Mutants of a minibinder against a polymerase beta nucleotidyltransferase domain

The target is a polymerase beta nucleotidyltransferase domain-containing protein from Thermoprotei, possibly one domain of it.

Target sequence: MKLTDVLDKLKAFNWSGYDLYFAVLFGSLAKKGEGNDIDIAVEFKKKMKLEDYTRLWIDLTDYLNTEKVDLTVINERTDCYLIHEVFSNSIILYMEDWWRVHRRAAICEDFLIDARKLDLVENAARALMRKWQS

Starting binder sequence: HFSEEELEEFRRRPYAQRMKSLAQLYEQGYSPEELLPVARALIRKRPPEPPPPFTAEALERYLRLALAVRAQ

Computed backbone of the complex, before any changes:
């Protein structure tokens, strides 16, 4: 499926009825303009009930006439690796509080830079210790 | 750990994509028992054929398969 086939429909969807801070398109469709799945990330304004997730997914799949929808839920406990994946090449479908999302993405970018530095140092140290202890 | 045959079987199932959508919630700590009603609603929407009886144990296996496929 191609981005041009779905993007206008996705932007026209009635996101405002689902009590969301934002909805973004990410993944292969957003990065490459084509893909097998429609990857959507949302954050609910209130503590999400599973009924809220189910209703949104069903309504999206009915609206888009496809079940190839991967609905990712973002919250304050979502790890930074997922946040990075979601926002690296995303397309905004809906926003009420983009600054909230932008700030989190920025914080996660700083965390991931530090984690990559630590991982490289730790891997180097582990390899050196294996050499001397063998 | 899942065999390559099990992973390919999972990919061919008509509802594998729906399980991938739920696996993120499972990682967040929702139990298979809590997710079972959600899974039933998502599967029932468009099964080409009746799915097998759904239990929390069976759902957990599908969720673990979905996570294994995503990790590839």
């Amino acid at each position: 499926m191609k981005l041009t086939d779905v993007l206008d429909k996705l932007k026209a969807f009635n996101w405002s009825g689902y009590d969301l801070y934002f909805a973004v398109l990410f993944g292969s469709l957003a990065k490459k303009g084509e893909g097998n799945d429609i990857d959507i990330a949302v954050e609910f304004k209130k503590k999400m009930k599973l009924e809220d997730y189910t209703r949104l997914w069903i309504d999206l799949t009915d609206y888009l006439n496809t079940e190839k929808v991967d609905l990712t839920v973002i919250n304050e406990r979502t790890d930074c690796y997922l946040i990075h994946e979601v926002f690296s090449n995303s397309i905004i479908l809906y926003m009420e509080d983009w600054w909230r999302v932008h700030r989190r993405a920025a914080i996660c970018e700083d965390f991931l830079i530090d984690a990559r530095k630590l991982d490289l140092v730790e891997n180097a140290a582990r390899a050196l210790m294996r050499k001397w202890q063998s | 750990h899942f065999s390559e045959e099990e992973l390919e079987e999972f990919r061919r199932r008509p509802y594998a994509q729906r399980m991938k959508s739920l696996a993120q919630l499972y990682e967040q700590g929702y139990s298979p028992e809590e997710l079972l009603p959600v899974a039933r609603a998502l599967i029932r929407k468009r099964p080409p054929e009746p799915p097998p009886p759904f239990t929390a144990e069976a759902l957990e296996r599908y969720l673990r398969l979905a996570l294994a496929v995503r990790a590839q």

Every structure here, and every verdict on whether binding rises, falls or holds, comes from computation rather than measurement.

1. In the starting design, binder L25 in helix 2 rests against target Y53. Does the L25M mutant lose or gain affinity? It is predicted to lose affinity, so the starting design remains the current lead. The mutant cannot be placed reliably on the target, leaving its contacts unknown. Compact, branched leucine may fit beside the aromatic ring better than the longer methionine.

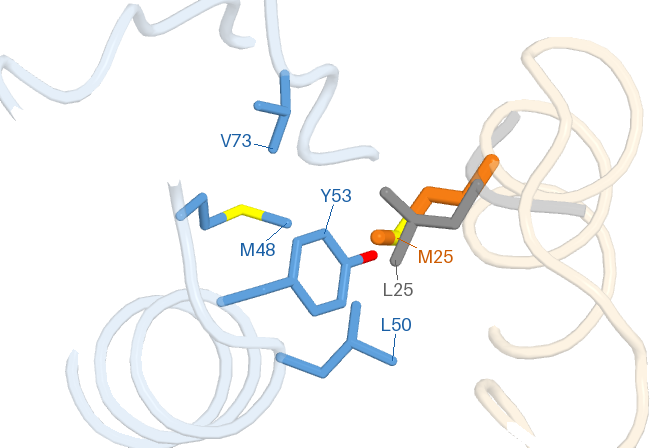
Binder mutation L25M, with the old side chain in gray, the new one in orange and target M48, L50, Y53 and V73 in blue. The close-ups each come from a single predicted structure, whose polar contacts are dashed; the text goes by what most predictions agree on, which may be fewer bonds.

2. Binder L35, in helix 3, lies against target L50. Is the interaction likely to be reinforced by L35A? No, it is predicted to be undermined, and leucine stays. No trustworthy model of the complex emerges, but alanine is probably too short to cover the hydrophobic side chain of target L50.

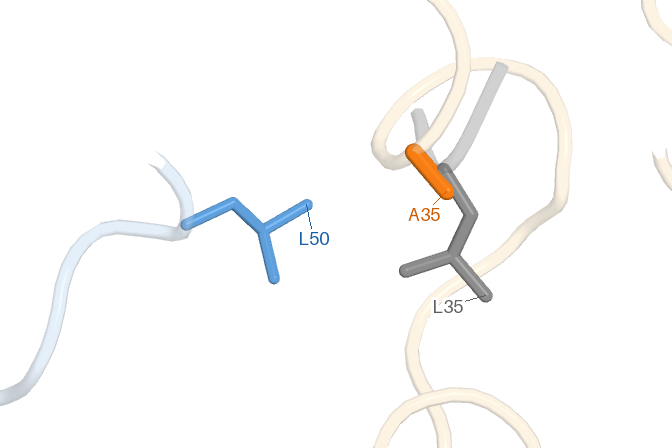
Binder mutation L35A beside target L50.

3. Binder Y30, in the loop between helices 2 and 3, touches target M48 and L50. What does Y30M mean for binding? Reduced binding is predicted, and the mutation is dropped. The mutant's position on the target is uncertain, so contacts cannot explain the loss. Methionine is hydrophobic, but may be too flexible to hold this loop against its neighbours.

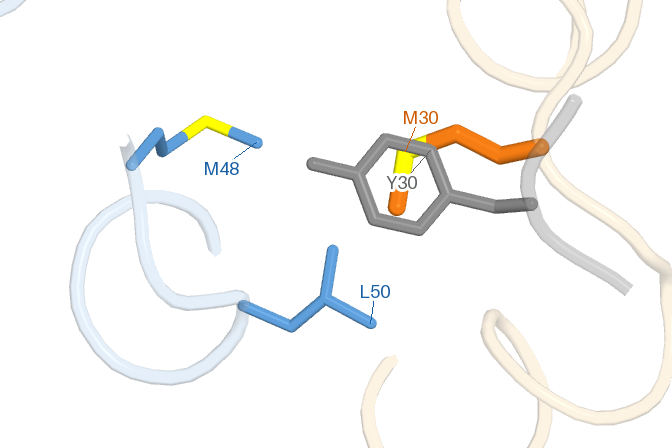
Binder mutation Y30M with target M48 and L50.

4. Binder L25 contacts target Y53, while binder E34 in helix 3 only grazes target L50. Briefly, what do L25Y and E34A together do to binding? They impair it in the prediction, and neither is kept. No dependable bound arrangement is found. Tyrosine may be too bulky for the space leucine fills, although removing the glutamate could also contribute.

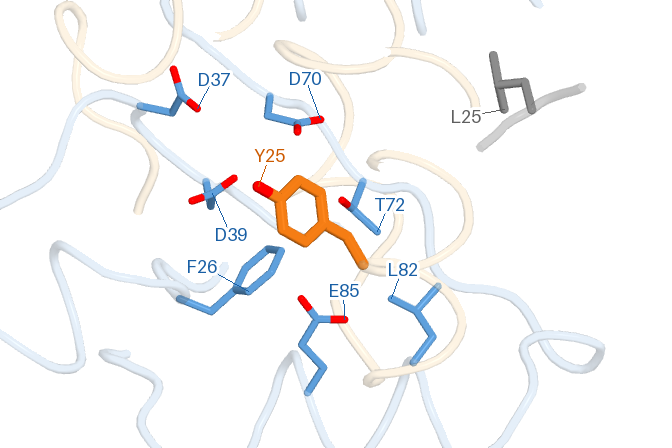
Binder mutation L25Y, laid onto the earlier design's pose, with target residues including D37, D39, D70 and T72.

5. Binder L42, in helix 3, sits against target T54 and W57. Does binding drop with L42M? No, predicted binding climbs sharply, and this mutant becomes the current lead. M42 keeps the contact with W57 but not T54. Binder S21 gains a hydrogen bond to target Y53 and loses one to the backbone of target V69, while binder R18 loses its salt bridge to target E67. Unbranched methionine may mould itself to the tryptophan ring and let the helices settle, though the contacts alone do not explain so large a gain.

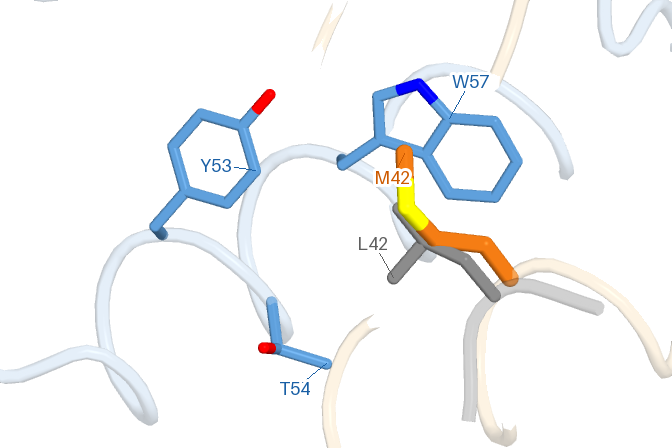
Binder mutation L42M with target Y53, T54 and W57.

6. In helix 2, binder S21 hydrogen-bonds to target Y53 and the backbone of target L71, and binder L22 brushes Y53. Does a mutant with S21L and L22W lose or gain affinity relative to the current lead? It is predicted to lose a great deal, and both mutations are discarded. No reliable pose is obtained. Leucine cannot make serine's side-chain hydrogen bonds, and both replacements add bulk that could crowd the interface, so either or both may be responsible.

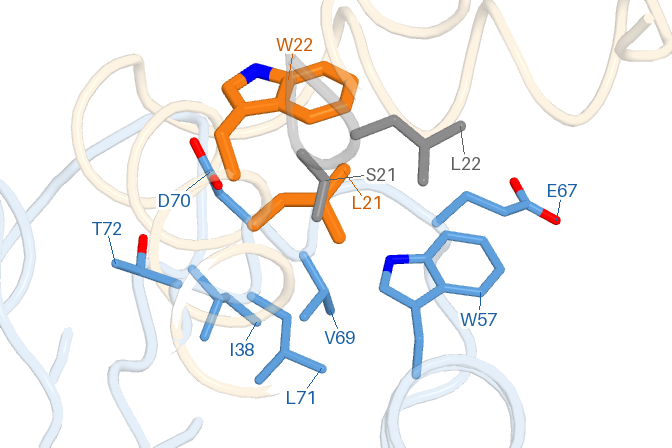
Binder mutations S21L and L22W, laid onto the earlier design's pose, with target residues including W57, V69, D70 and L71.

7. Binder Q17, in helix 2, touches target D37 and K68. Is Q17T likely to reinforce the interaction? Yes, a stronger interaction is predicted, and Q17T joins L42M in the current lead. T17 keeps both contacts, hydrogen-bonds to D37 and also meets target V69 and D70. Binder S21 now touches D70 too. The shorter side chain probably fits this surface more closely while holding a hydroxyl within reach of the aspartate.

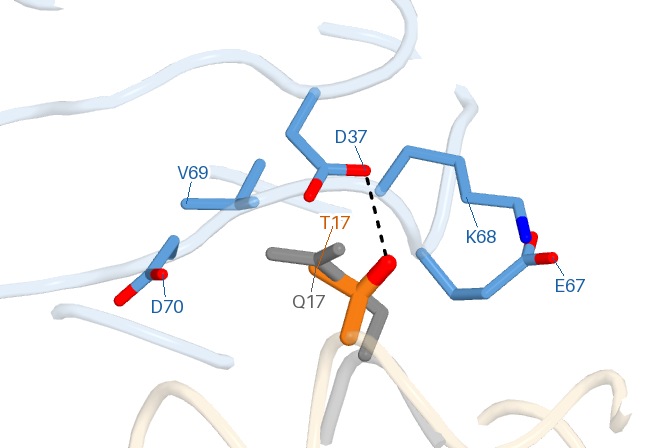
Binder mutation Q17T with target D37, E67, K68, V69 and D70.

8. In the current lead, binder M42 lies against target Y53 and W57. What is the consequence of M42W? Greatly reduced binding is predicted, so methionine stays. W42 touches only W57. Binder R18 regains its salt bridge to target E67, but binder L22 parts from target Y53, binder L25 parts from target V73, and binder R46 loses a hydrogen bond to target N65. These scattered losses suggest that the large, rigid ring wedges the surfaces apart.

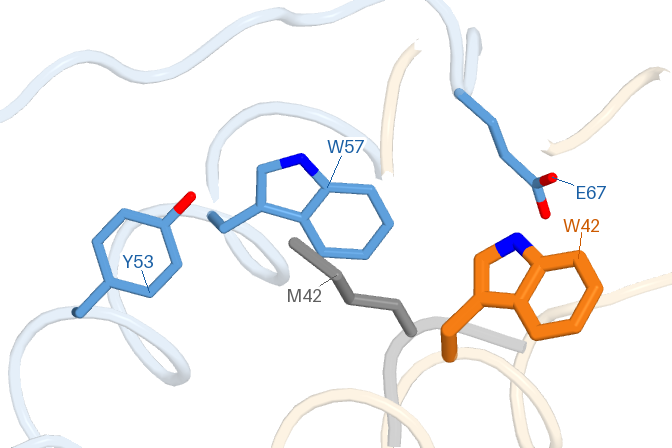
Binder mutation M42W with target Y53, W57 and E67.

9. Binder K20, in helix 2, forms a salt bridge with target D37. In short, how does K20R affect binding? It has no clear predicted effect, and the current lead keeps lysine. R20 forms salt bridges with target D37, D39 and D70 and leans on D70, yet these additions bring no evident benefit. One positive charge near this acidic cluster may be enough.

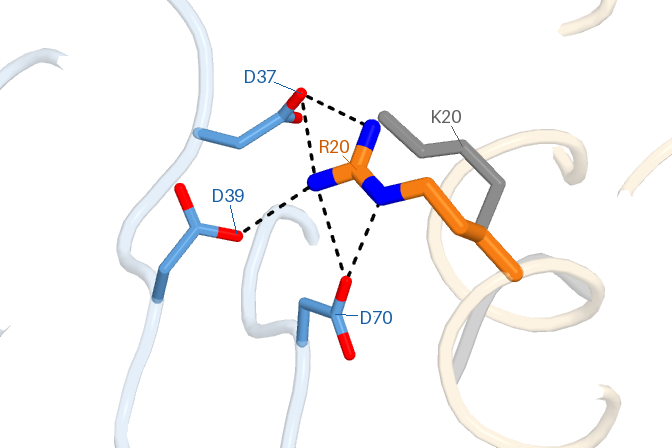
Binder mutation K20R with target D37, D39 and D70.

10. Binder T17 hydrogen-bonds to target D37 and touches target K68, V69 and D70, while binder V38 in helix 3 meets target L50 and Y53. Does binding drop when T17K and V38F are combined? Yes, predicted binding drops steeply, and neither is carried forward. The complex cannot be modelled with confidence. Lysine may be too long for threonine's niche, and phenylalanine too large for valine's, but their effects cannot be separated.

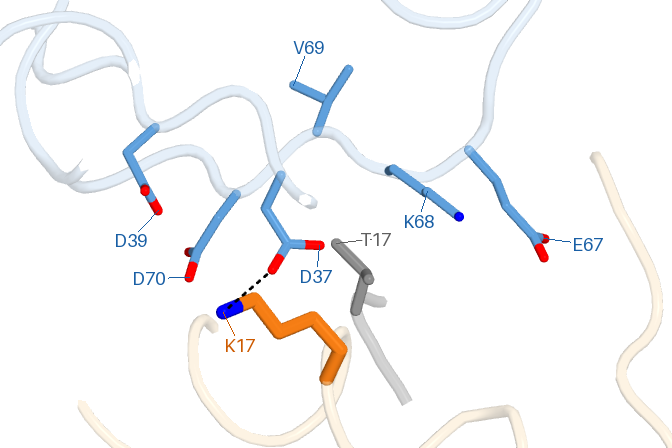
Binder mutation T17K with target D37, D39, E67, K68, V69 and D70.

11. Binder K45, in helix 3, makes a salt bridge with target D62, whereas binder P48 in the following loop has no lasting target contact. Is affinity lost or gained with K45N and P48I? A gain is predicted, and both enter the current lead. N45 rests on target I58 and hydrogen-bonds to target T61 and D62, and binder V38 now reaches target T54. Binder I48 has no consistent partner. The short amide plausibly suits this target helix, although replacing proline could also help by changing the loop.

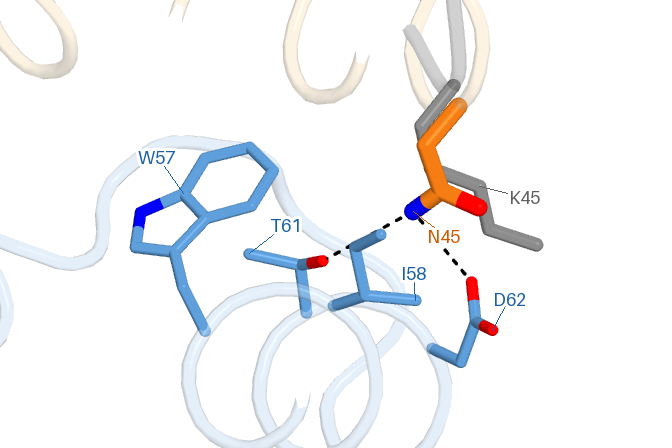
Binder mutation K45N with target W57, I58, T61 and D62.

12. Binder R18, in helix 2, lies along target W57 and E67. Is R18I likely to reinforce the interaction? No, it is expected to stay much as it is, and arginine is retained. I18 still touches W57, while binder I48 picks up a contact with E67. This suggests that a nonpolar surface against the tryptophan matters more here than a positive charge.

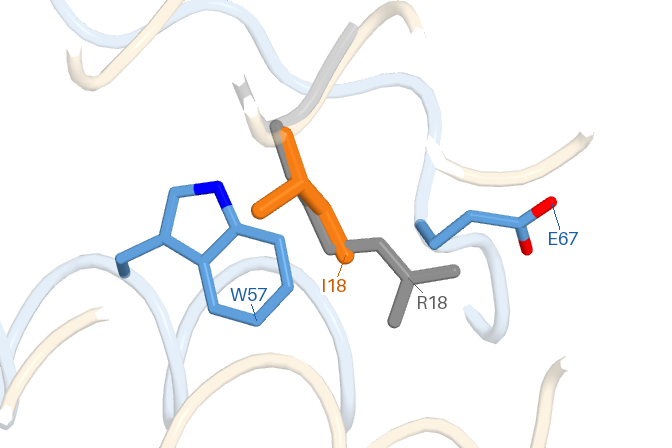
Binder mutation R18I with target W57 and E67.

13. Binder Y30 covers target M48 and L50 from its loop. How would you sum up the effect of Y30I? Predicted binding is essentially unaltered, and the current lead stands. I30 touches only L50, and binder L35 loses its own contact with that residue. The aromatic ring thus seems dispensable. Since methionine fares worse, a less flexible hydrophobic side chain may be what counts.

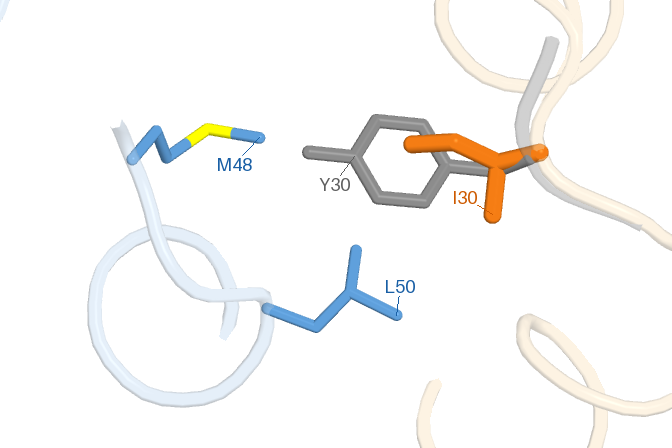
Binder mutation Y30I with target M48 and L50.

14. Binder K20 pairs its positive charge with target D37. Briefly, what does K20E do to binding? It is predicted to impair it severely, so lysine stays. The binder adopts a different pose, in which E20 touches target T72, T78 and L82 and hydrogen-bonds to T78. Repulsion from target D37, D39 and D70 is a likely cause, consistent with positively charged arginine being tolerated.

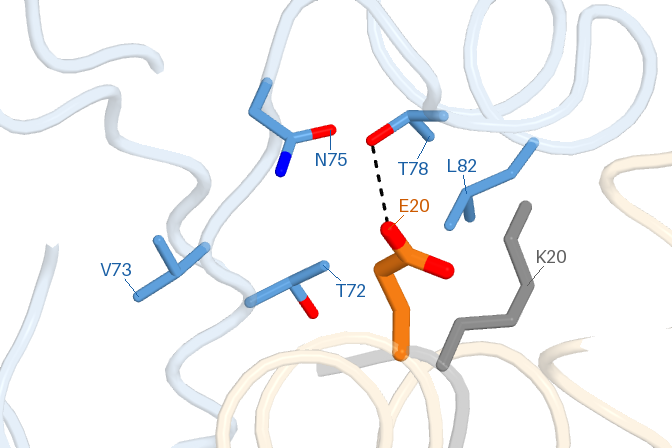
Binder mutation K20E, with the old binder laid onto the new pose, beside target T72, V73, N75, T78 and L82.

15. Binder R18 contacts target W57 and E67 in the current lead. Does binding drop with R18Y? Yes, it is predicted to drop, and the mutation is set aside. Y18 touches the same residues, but binder V38 loses target T54 and binder M42 loses target Y53. A broad aromatic ring may nudge helix 3 out of place in a way that arginine and isoleucine do not.

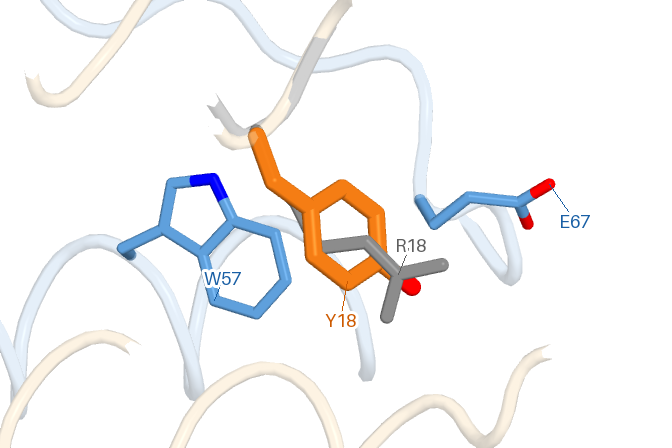
Binder mutation R18Y with target W57 and E67.

16. In helix 2, binder Q24 rests on target T72 and hydrogen-bonds to the backbone of target V73, while binder E27 makes no persistent contact. Does the mutant carrying Q24N and E27Q lose or gain affinity? Neither, by the prediction, and the current lead is unchanged. N24 reproduces both interactions, and Q27 remains unengaged. The shorter amide apparently still reaches the target strand.

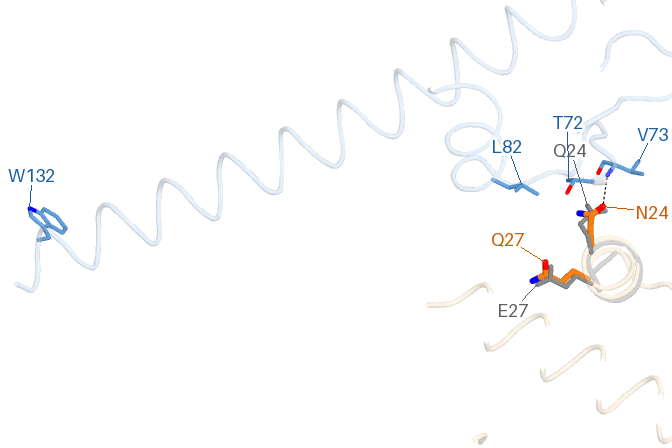
Binder mutations Q24N and E27Q with target T72, V73, L82 and W132.

17. Binder E27 has no regular partner on the target. Is the interaction likely to be reinforced by E27K? No, it is predicted to stay about the same, and the mutation is not adopted. K27 only skims target D79. Binder R70 gains a salt bridge with target D70, while binder Q24 loses its contact with target T72 and its hydrogen bond to target V73. These changes may offset one another.

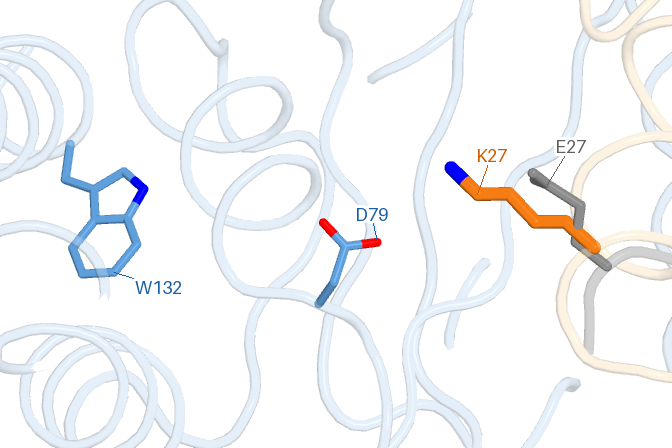
Binder mutation E27K with target D79 and W132.

The best design overall carries Q17T, L42M, K45N and P48I. It is predicted to bind far better than the starting design, and its interface is modelled with confidence.

Final binder sequence: HFSEEELEEFRRRPYATRMKSLAQLYEQGYSPEELLPVARAMIRNRPIEPPPPFTAEALERYLRLALAVRAQ

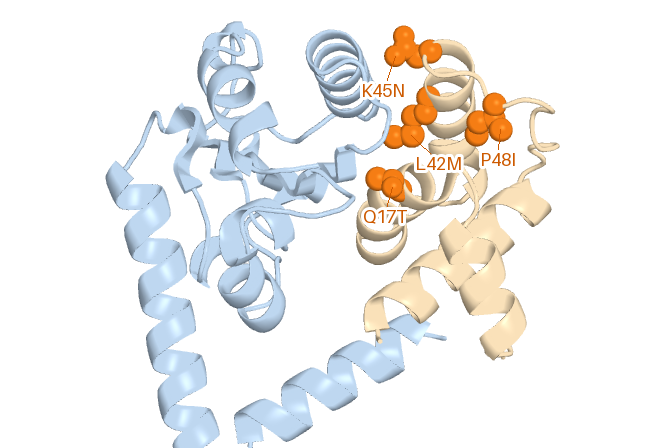
The whole final complex, with the target in pale blue, the binder in pale orange and the side chains that differ from the start as orange spheres.

The predictions favor a binder that covers the target's hydrophobic patch at L50, Y53 and W57 with closely fitting side chains. On the binder, that means methionine at 42, leucine at 25 and 35, tyrosine or isoleucine at 30, and arginine or isoleucine at 18. Binder L22 and V38 complete this surface, though neither is tested alone.

Around that patch, they favor threonine at binder position 17 and a positive charge at 20, both facing target D37. Binder S21, an amide at 24 and the untested Q28 supply hydrogen bonds to the target strand at L71 and V73. Binder N45, favored together with I48, engages target T61 and D62, while the untested binder R46 holds the target loop from N65 to E67. Binder position 27 appears permissive.

The predictions argue against a negative charge at binder position 20, tryptophan at 42, tyrosine at 18, alanine at 35 and methionine at 25 or 30. Larger residues at 17, 21, 22 and 38, and tyrosine at 25, are also suspect, although that evidence comes from paired mutations.